Mutating a minibinder against a TatD related DNase

A phenylalanine projects from a helix of this bacterial TatD related DNase, close to a strand whose backbone is available for pairing. That helix and strand formed the site addressed by a 63-residue minibinder.

Target sequence: MGLDGPRFYKSLDIQKHVFRSVLERCAEAGGKILTVHSVRSVPAVLEMVERYLPQDRGTVVLHWFTGSKSEARRAATLGCYFPVNAEMTRSDRGRALVTELPIDRILTETDGPFTHIDGRPSESADVNTTVAAIADVRKLPVDAVATAVRSNLRFLLGRRP

Starting binder: LKELFEKYRFIFVSFNGKKGAKLKIYFANKKVAEKVRKLFKKEGFSPSVVVEDDDFVVIIEAV

All structures here were generated by a model, and all effects on binding were predicted from those interfaces, with nothing measured.

The phenylalanine is the target's F19. In the starting complex, the binder's first strand lay beside it, with R9, I11, V13, F15 and G17 making backbone hydrogen bonds along the target's I33 to V39. Each round introduced mutations into the baseline, meaning the best binder so far, and was judged against it.

Round 1 tested F10L, which was predicted to be harmful. The binder's F10, in the first strand, had rested against the target's I33, P113 and L157. Leucine is also hydrophobic, but may lack the broad face needed to span those residues. The variant could not be placed reliably, and the baseline stood.

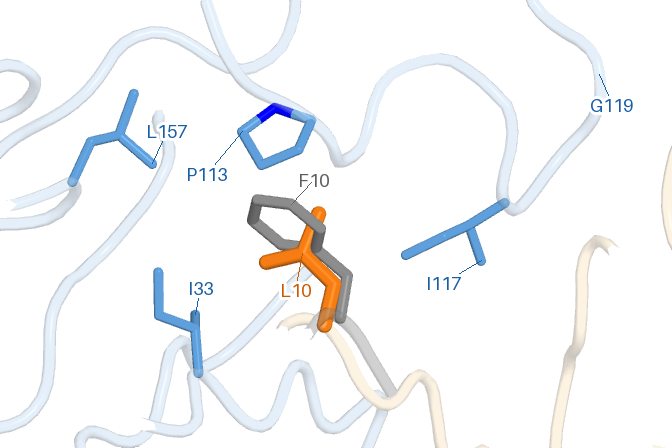
F10L near the target's I33, P113 and L157, with the old side chain gray, the new one orange and target residues blue. Dashes in these pictures mark polar contacts in a single prediction; the description keeps to bonds found in a majority of the models.

Round 2 combined E6F and F27L and ranked level with the baseline. In the binder's first helix, E6 had only grazed the target's K32, whereas F6 lay against target R25 and made a backbone hydrogen bond with K32. Binder F5 lost its own bond to K32, and binder F12 lost touch with target T115, so gains and losses may have cancelled. Position 27, in the second strand, skimmed target I117 with either side chain. Neither mutation was kept.

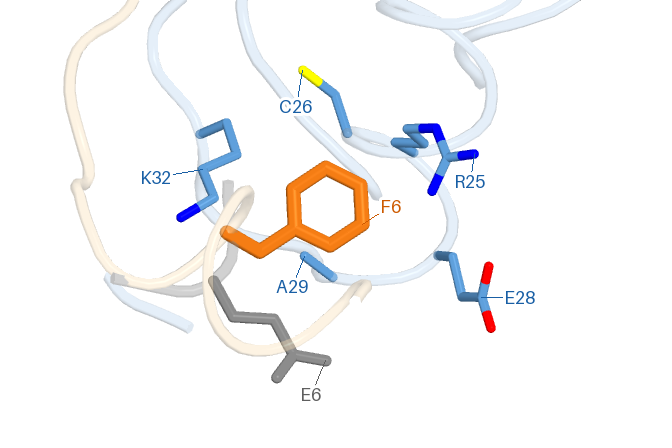
E6F beside the target's R25, E28, A29 and K32.

I11L, in round 3, ranked lower and was dropped. The binder's I11 had paired its backbone with the target's I33 and T35 while leaning on L34. No dependable pose emerged for leucine. Isoleucine branches next to the backbone, which favors a strand, so even its isomer may have been a poorer fit.

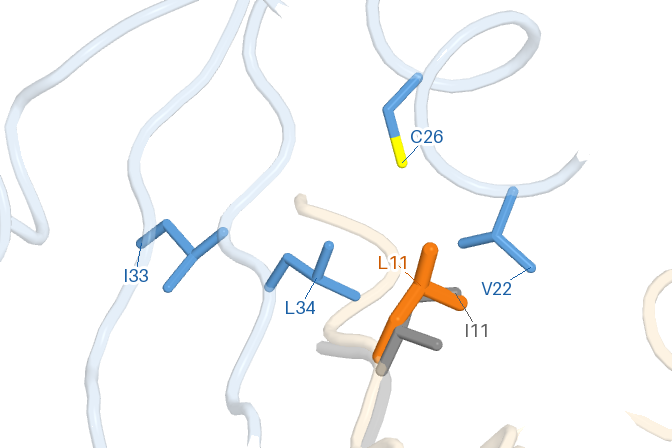
I11L with the target's V22, C26, I33 and L34.

In round 4, F15Q was predicted to be very harmful. The binder's F15 had nestled among the target's L12, Q15, K16, F19, S41 and V45, with backbone hydrogen bonds to H37, V39 and S41. Glutamine probably could not replace a large nonpolar ring in that pocket, and the model found no convincing placement for the variant. Phenylalanine stayed.

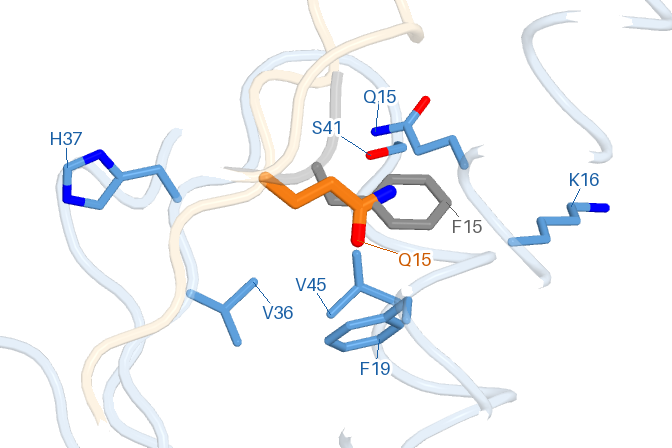
F15Q among the target's Q15, K16, F19, S41 and V45.

Round 5 brought V13M, which ranked lower. The binder's V13 had touched the target's F19 and paired with the backbone of T35 and H37. The variant's pose was uncertain, but a long, flexible methionine plausibly suited this spot less than a compact, strand-favoring valine. It was discarded.

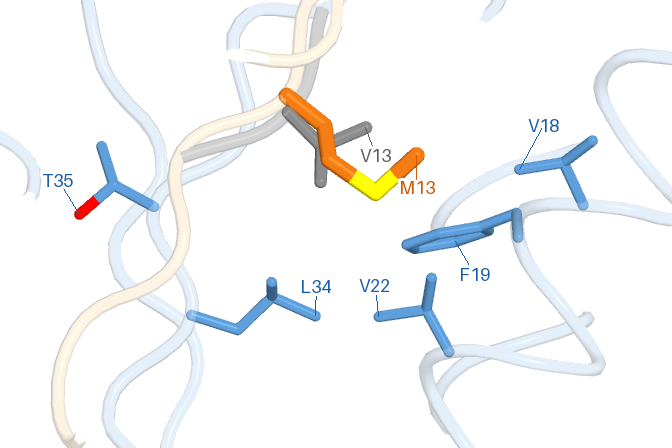
V13M near the target's F19, V22, L34 and T35.

L1M and F15S together ranked far lower in round 6. The binder's L1 had merely brushed the target's S21 and R25, while a small, polar serine at 15 would leave the pocket beside target F19 largely empty. That makes F15S the likelier cause, although the mutations were not separated and no trustworthy pose was obtained. The baseline was unchanged.

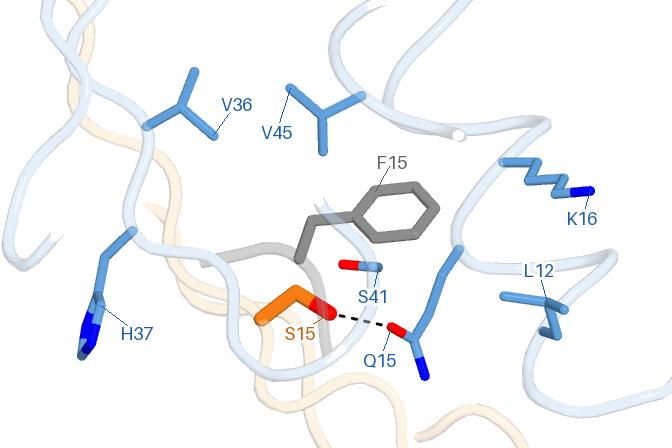
F15S among the target's L12, Q15, K16, S41 and V45.

Round 7 paired F12L with G17S, a combination predicted to be harmful. The binder's F12 had lain against the target's T35, F114 and T115, and G17, in the loop after the strand, had bonded to the backbone of target V39. Leucine changes the shape at 12, and serine restricts a backbone that glycine leaves free. With no reliable pose, neither could be singled out, and both were dropped.

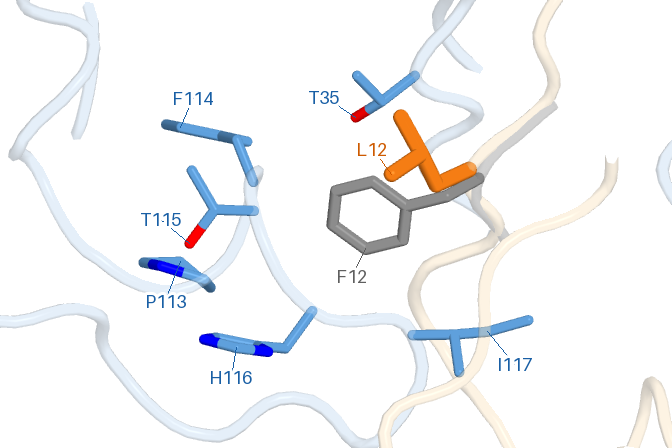
F12L beside the target's T35, P113, F114 and T115.

F5L with R9P was predicted to be harmless in round 8, but brought no gain. Leucine in the binder's first helix preserved the contact with target R25 and the backbone bond to K32. Proline in the following loop still paired with target I33, but gave up arginine's contact with L157 and its hydrogen bonds to the backbone of target L157 and R159. Binder F12 also lost target T115. Those contacts seemed dispensable in this combination, which was not adopted.

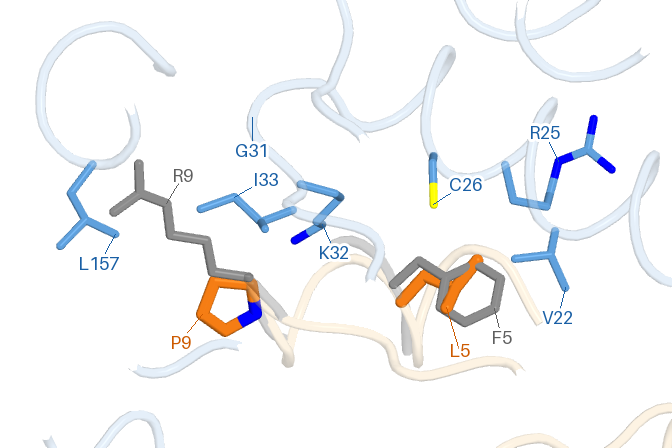
R9P and F5L near the target's R25, K32, I33 and L157.

In round 9, F15R and F27V ranked far lower and were rejected. The binder's F27 had scarcely reached the target's I117, whereas F15 had filled the pocket beside target F19. Arginine is large, but burying its charge there would probably be costly. The pose was unresolved, and a contribution from F27V could not be excluded.

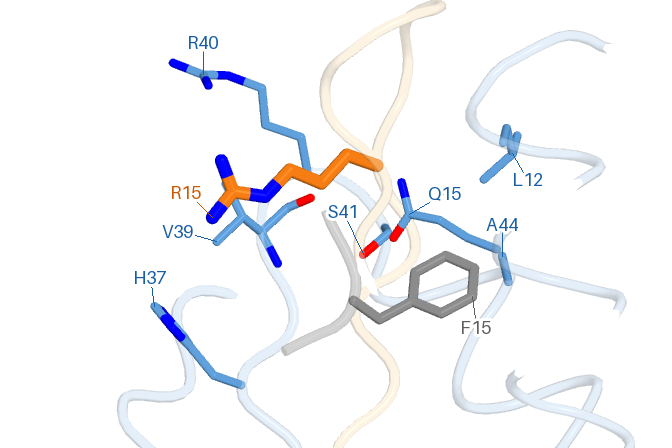
F15R, laid onto the earlier design's pose, with the target's L12, Q15, H37, V39 and S41.

Round 10 introduced Y26R and F27Y, and the pair was predicted to be harmful. In the binder's second strand, Y26 had made no lasting contact with the target, and F27 had only skimmed target I117. Those contacts do not explain the result, and the variant had no dependable pose. Both original residues remained.

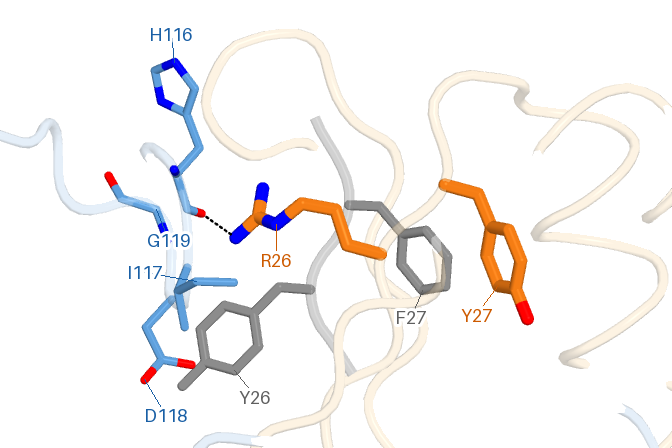
Y26R and F27Y near the target's H116, I117, D118 and G119.

S14Y, in round 11, left the ranking about where it was. The binder's S14 had made glancing contact with the target's Q15 and H37, while the larger tyrosine settled against H37 and V39. Binder F5, R9 and F15 gained contacts with target C26, I33 and M48, respectively, and binder K18 lost target R40. The extra contact brought no predicted advantage, so serine stayed.

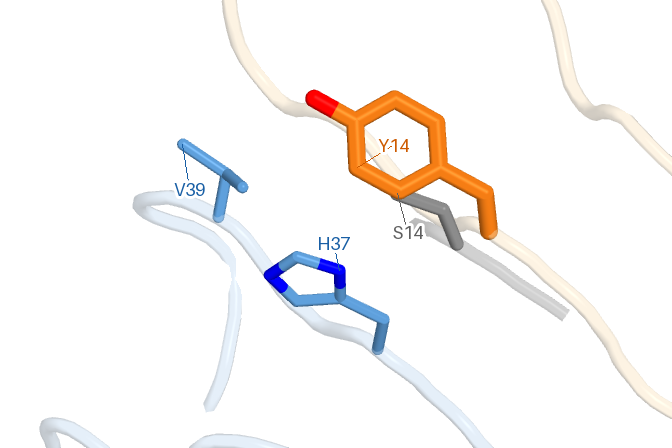
S14Y beside the target's H37 and V39.

Round 12 joined V13I to F15A and ranked far lower. Both binder positions had contacted the target's F19. Isoleucine adds a little bulk at 13, while alanine removes the whole ring at 15. The emptied pocket was the likelier problem, given F15Q, but the variant could not be placed with confidence and V13I was never tested alone. Neither was retained.

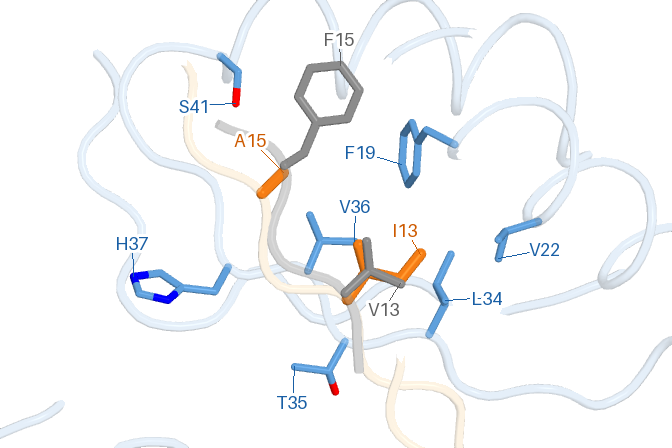
F15A and V13I near the target's F19, V22, T35, H37 and S41.

G20T was predicted to be harmful in round 13. The binder's G20, in the loop between its first two strands, had only just reached the target's S11, so lost contact explains little. Threonine may have hindered a turn that glycine makes easily, though there was no reliable pose to check. The baseline held.

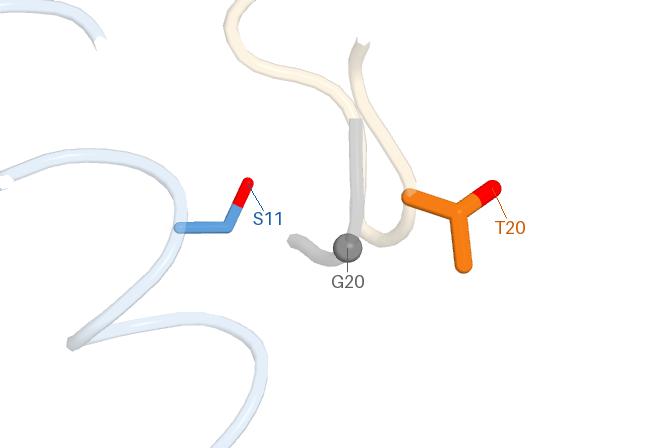
G20T near the target's S11.

Round 14 combined E6K and F45L, which were predicted to be helpful. In the binder's first helix, K6 made a backbone hydrogen bond with the target's K32, which E6 had only grazed, and neighboring F5 gained target C26. The binder's loop residue F45 had rested on target H17 and V18, whereas leucine touched these and I14 only lightly. Reversing the charge at 6 may have suited the nearby target E28, but neither mutation was isolated. Both entered the baseline.

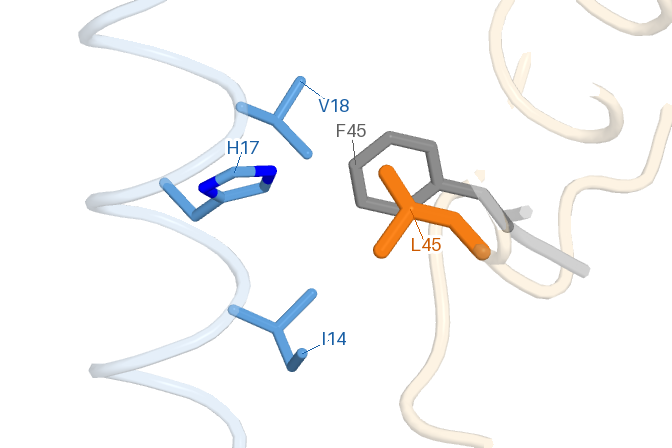
F45L beside the target's I14, H17 and V18.

F12K ranked higher in round 15. In the updated baseline, the binder's F12 had contacted the target's T35, H37 and H63. Lysine lay against target I117 instead, and binder F10 lost target G119. Lysine's long carbon chain can cover a hydrophobic neighbor while its charged tip stays in water, which may have suited this partly polar patch. The mutation was carried forward.

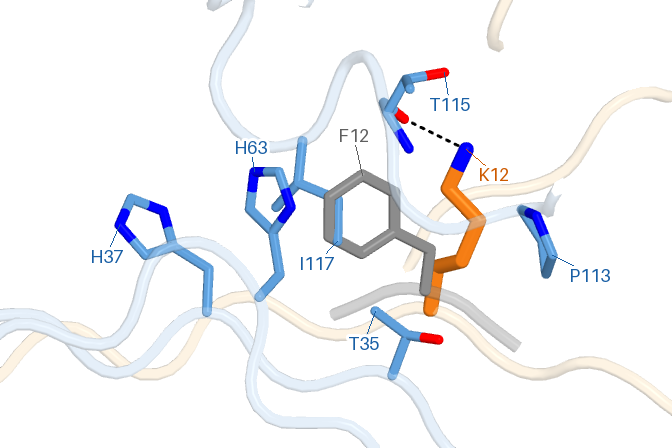
F12K among the target's T35, H37, H63, T115 and I117.

In round 16, S14E was predicted to be harmless, with no clear benefit. The binder's S14 had by then formed a hydrogen bond with the target's D118. Glutamate bonded to target H37 instead and lay against it and V39, while binder K12 gained target T35. This looked like an even trade and, with S14Y, suggested a tolerant position. Serine was retained.

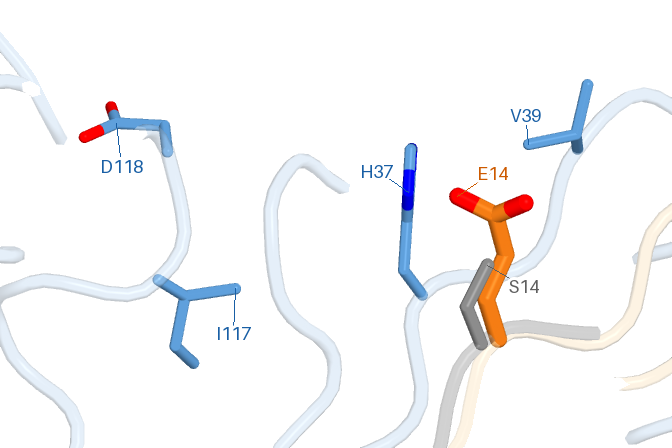
S14E with the target's H37, V39, I117 and D118.

Round 17 tested N16H, which ranked lower and was set aside. At the end of the binder's first strand, histidine kept asparagine's backbone hydrogen bond with the target's Q15 and its contact with V39, and binder K12 gained target T35. The contacts therefore offer no explanation for the decline.

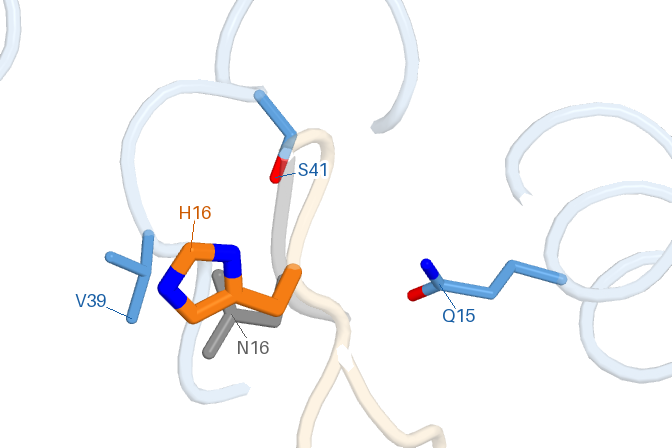
N16H near the target's Q15, V39 and S41.

F40R with I60R was predicted to be very harmful in round 18. The binder's F40, in its second helix, and I60, in its fourth strand, had both rested on the target's V18. With arginines there, the pose shifted: binder R40 reached target H116, bonding to its backbone, and binder R60 found no stable partner. Binder K6 and F15 lost backbone bonds to target K32 and S41, and binder N16 lost target V39. New contacts from binder residues 10 to 12 did not compensate. The charges probably disrupted a hydrophobic patch, and the pair was rejected.

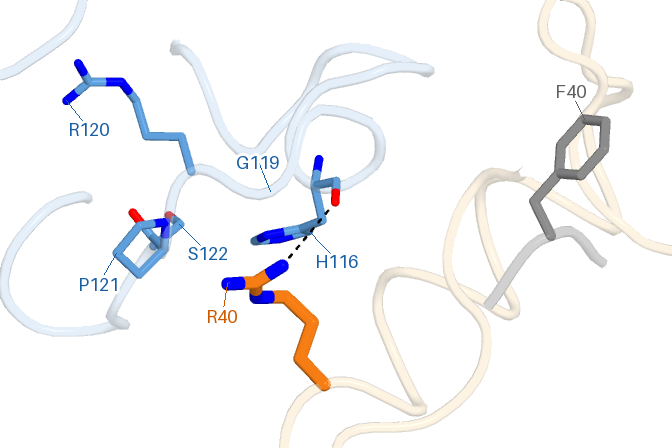
F40R, with the old binder laid onto the new pose, near the target's H116, G119, R120 and P121.

V36F, in round 19, was predicted to be helpful. The binder's V36, in the second helix, had no consistent target contact, but phenylalanine reached the target's R25, whose long side chain can lie against an aromatic ring. Binder F5 gained target A29 and K32 while losing V22, binder K6 exchanged its bond to K32 for contact with A29, and binder L1 lost R25. The added reach probably accounted for the gain, and this variant became the baseline.

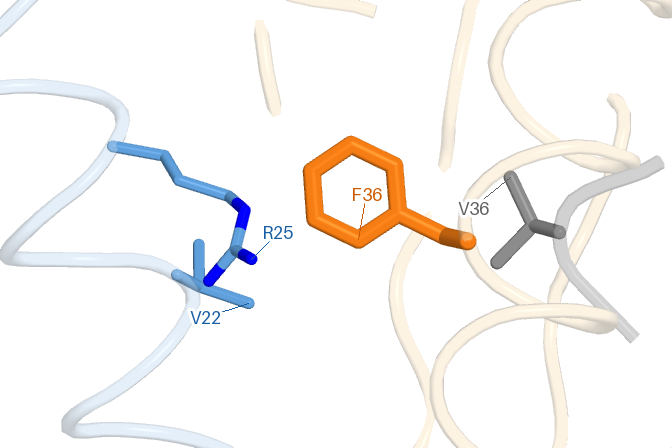
V36F beside the target's V22 and R25.

The best design overall carried E6K, F12K, V36F and F45L. It ranked far higher than the starting binder, and its interface was modelled with confidence.

Final binder: LKELFKKYRFIKVSFNGKKGAKLKIYFANKKVAEKFRKLFKKEGLSPSVVVEDDDFVVIIEAV

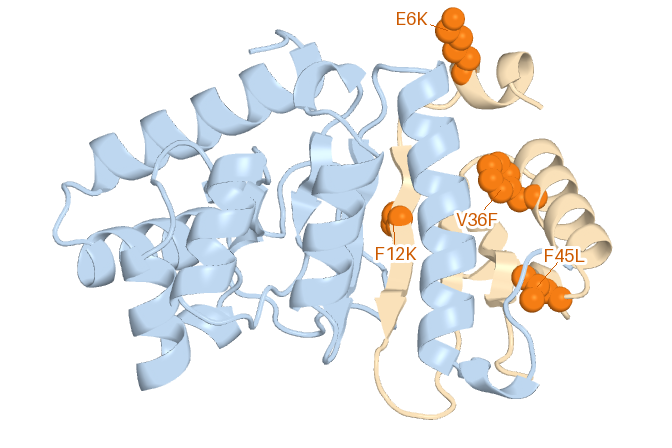
The final complex, with the target pale blue, the binder pale orange and side chains that differ from the start shown as orange spheres.

For this target, the predictions favor a binder strand paired along the target's I33 to V39, with F10 against I33, P113 and L157, and the branched I11 and V13 against L34 and F19. They most strongly favor phenylalanine at binder position 15, in the pocket beside target F19, since every variant that replaced it ranked far lower. Around that strand, they favor lysine at 12 near target I117, an aromatic ring at 36 against target R25, and hydrophobic residues at 40 and 60 over target V18. K6 and L45 have support only as a pair, and position 14 accepted varied side chains without gain.

The predictions argue against small, polar or charged replacements at binder position 15, against arginines at 40 and 60 together, and against even the mild hydrophobic swaps F10L, I11L and V13M. They also favor leaving N16 and G20 in place at the turn beyond the paired strand.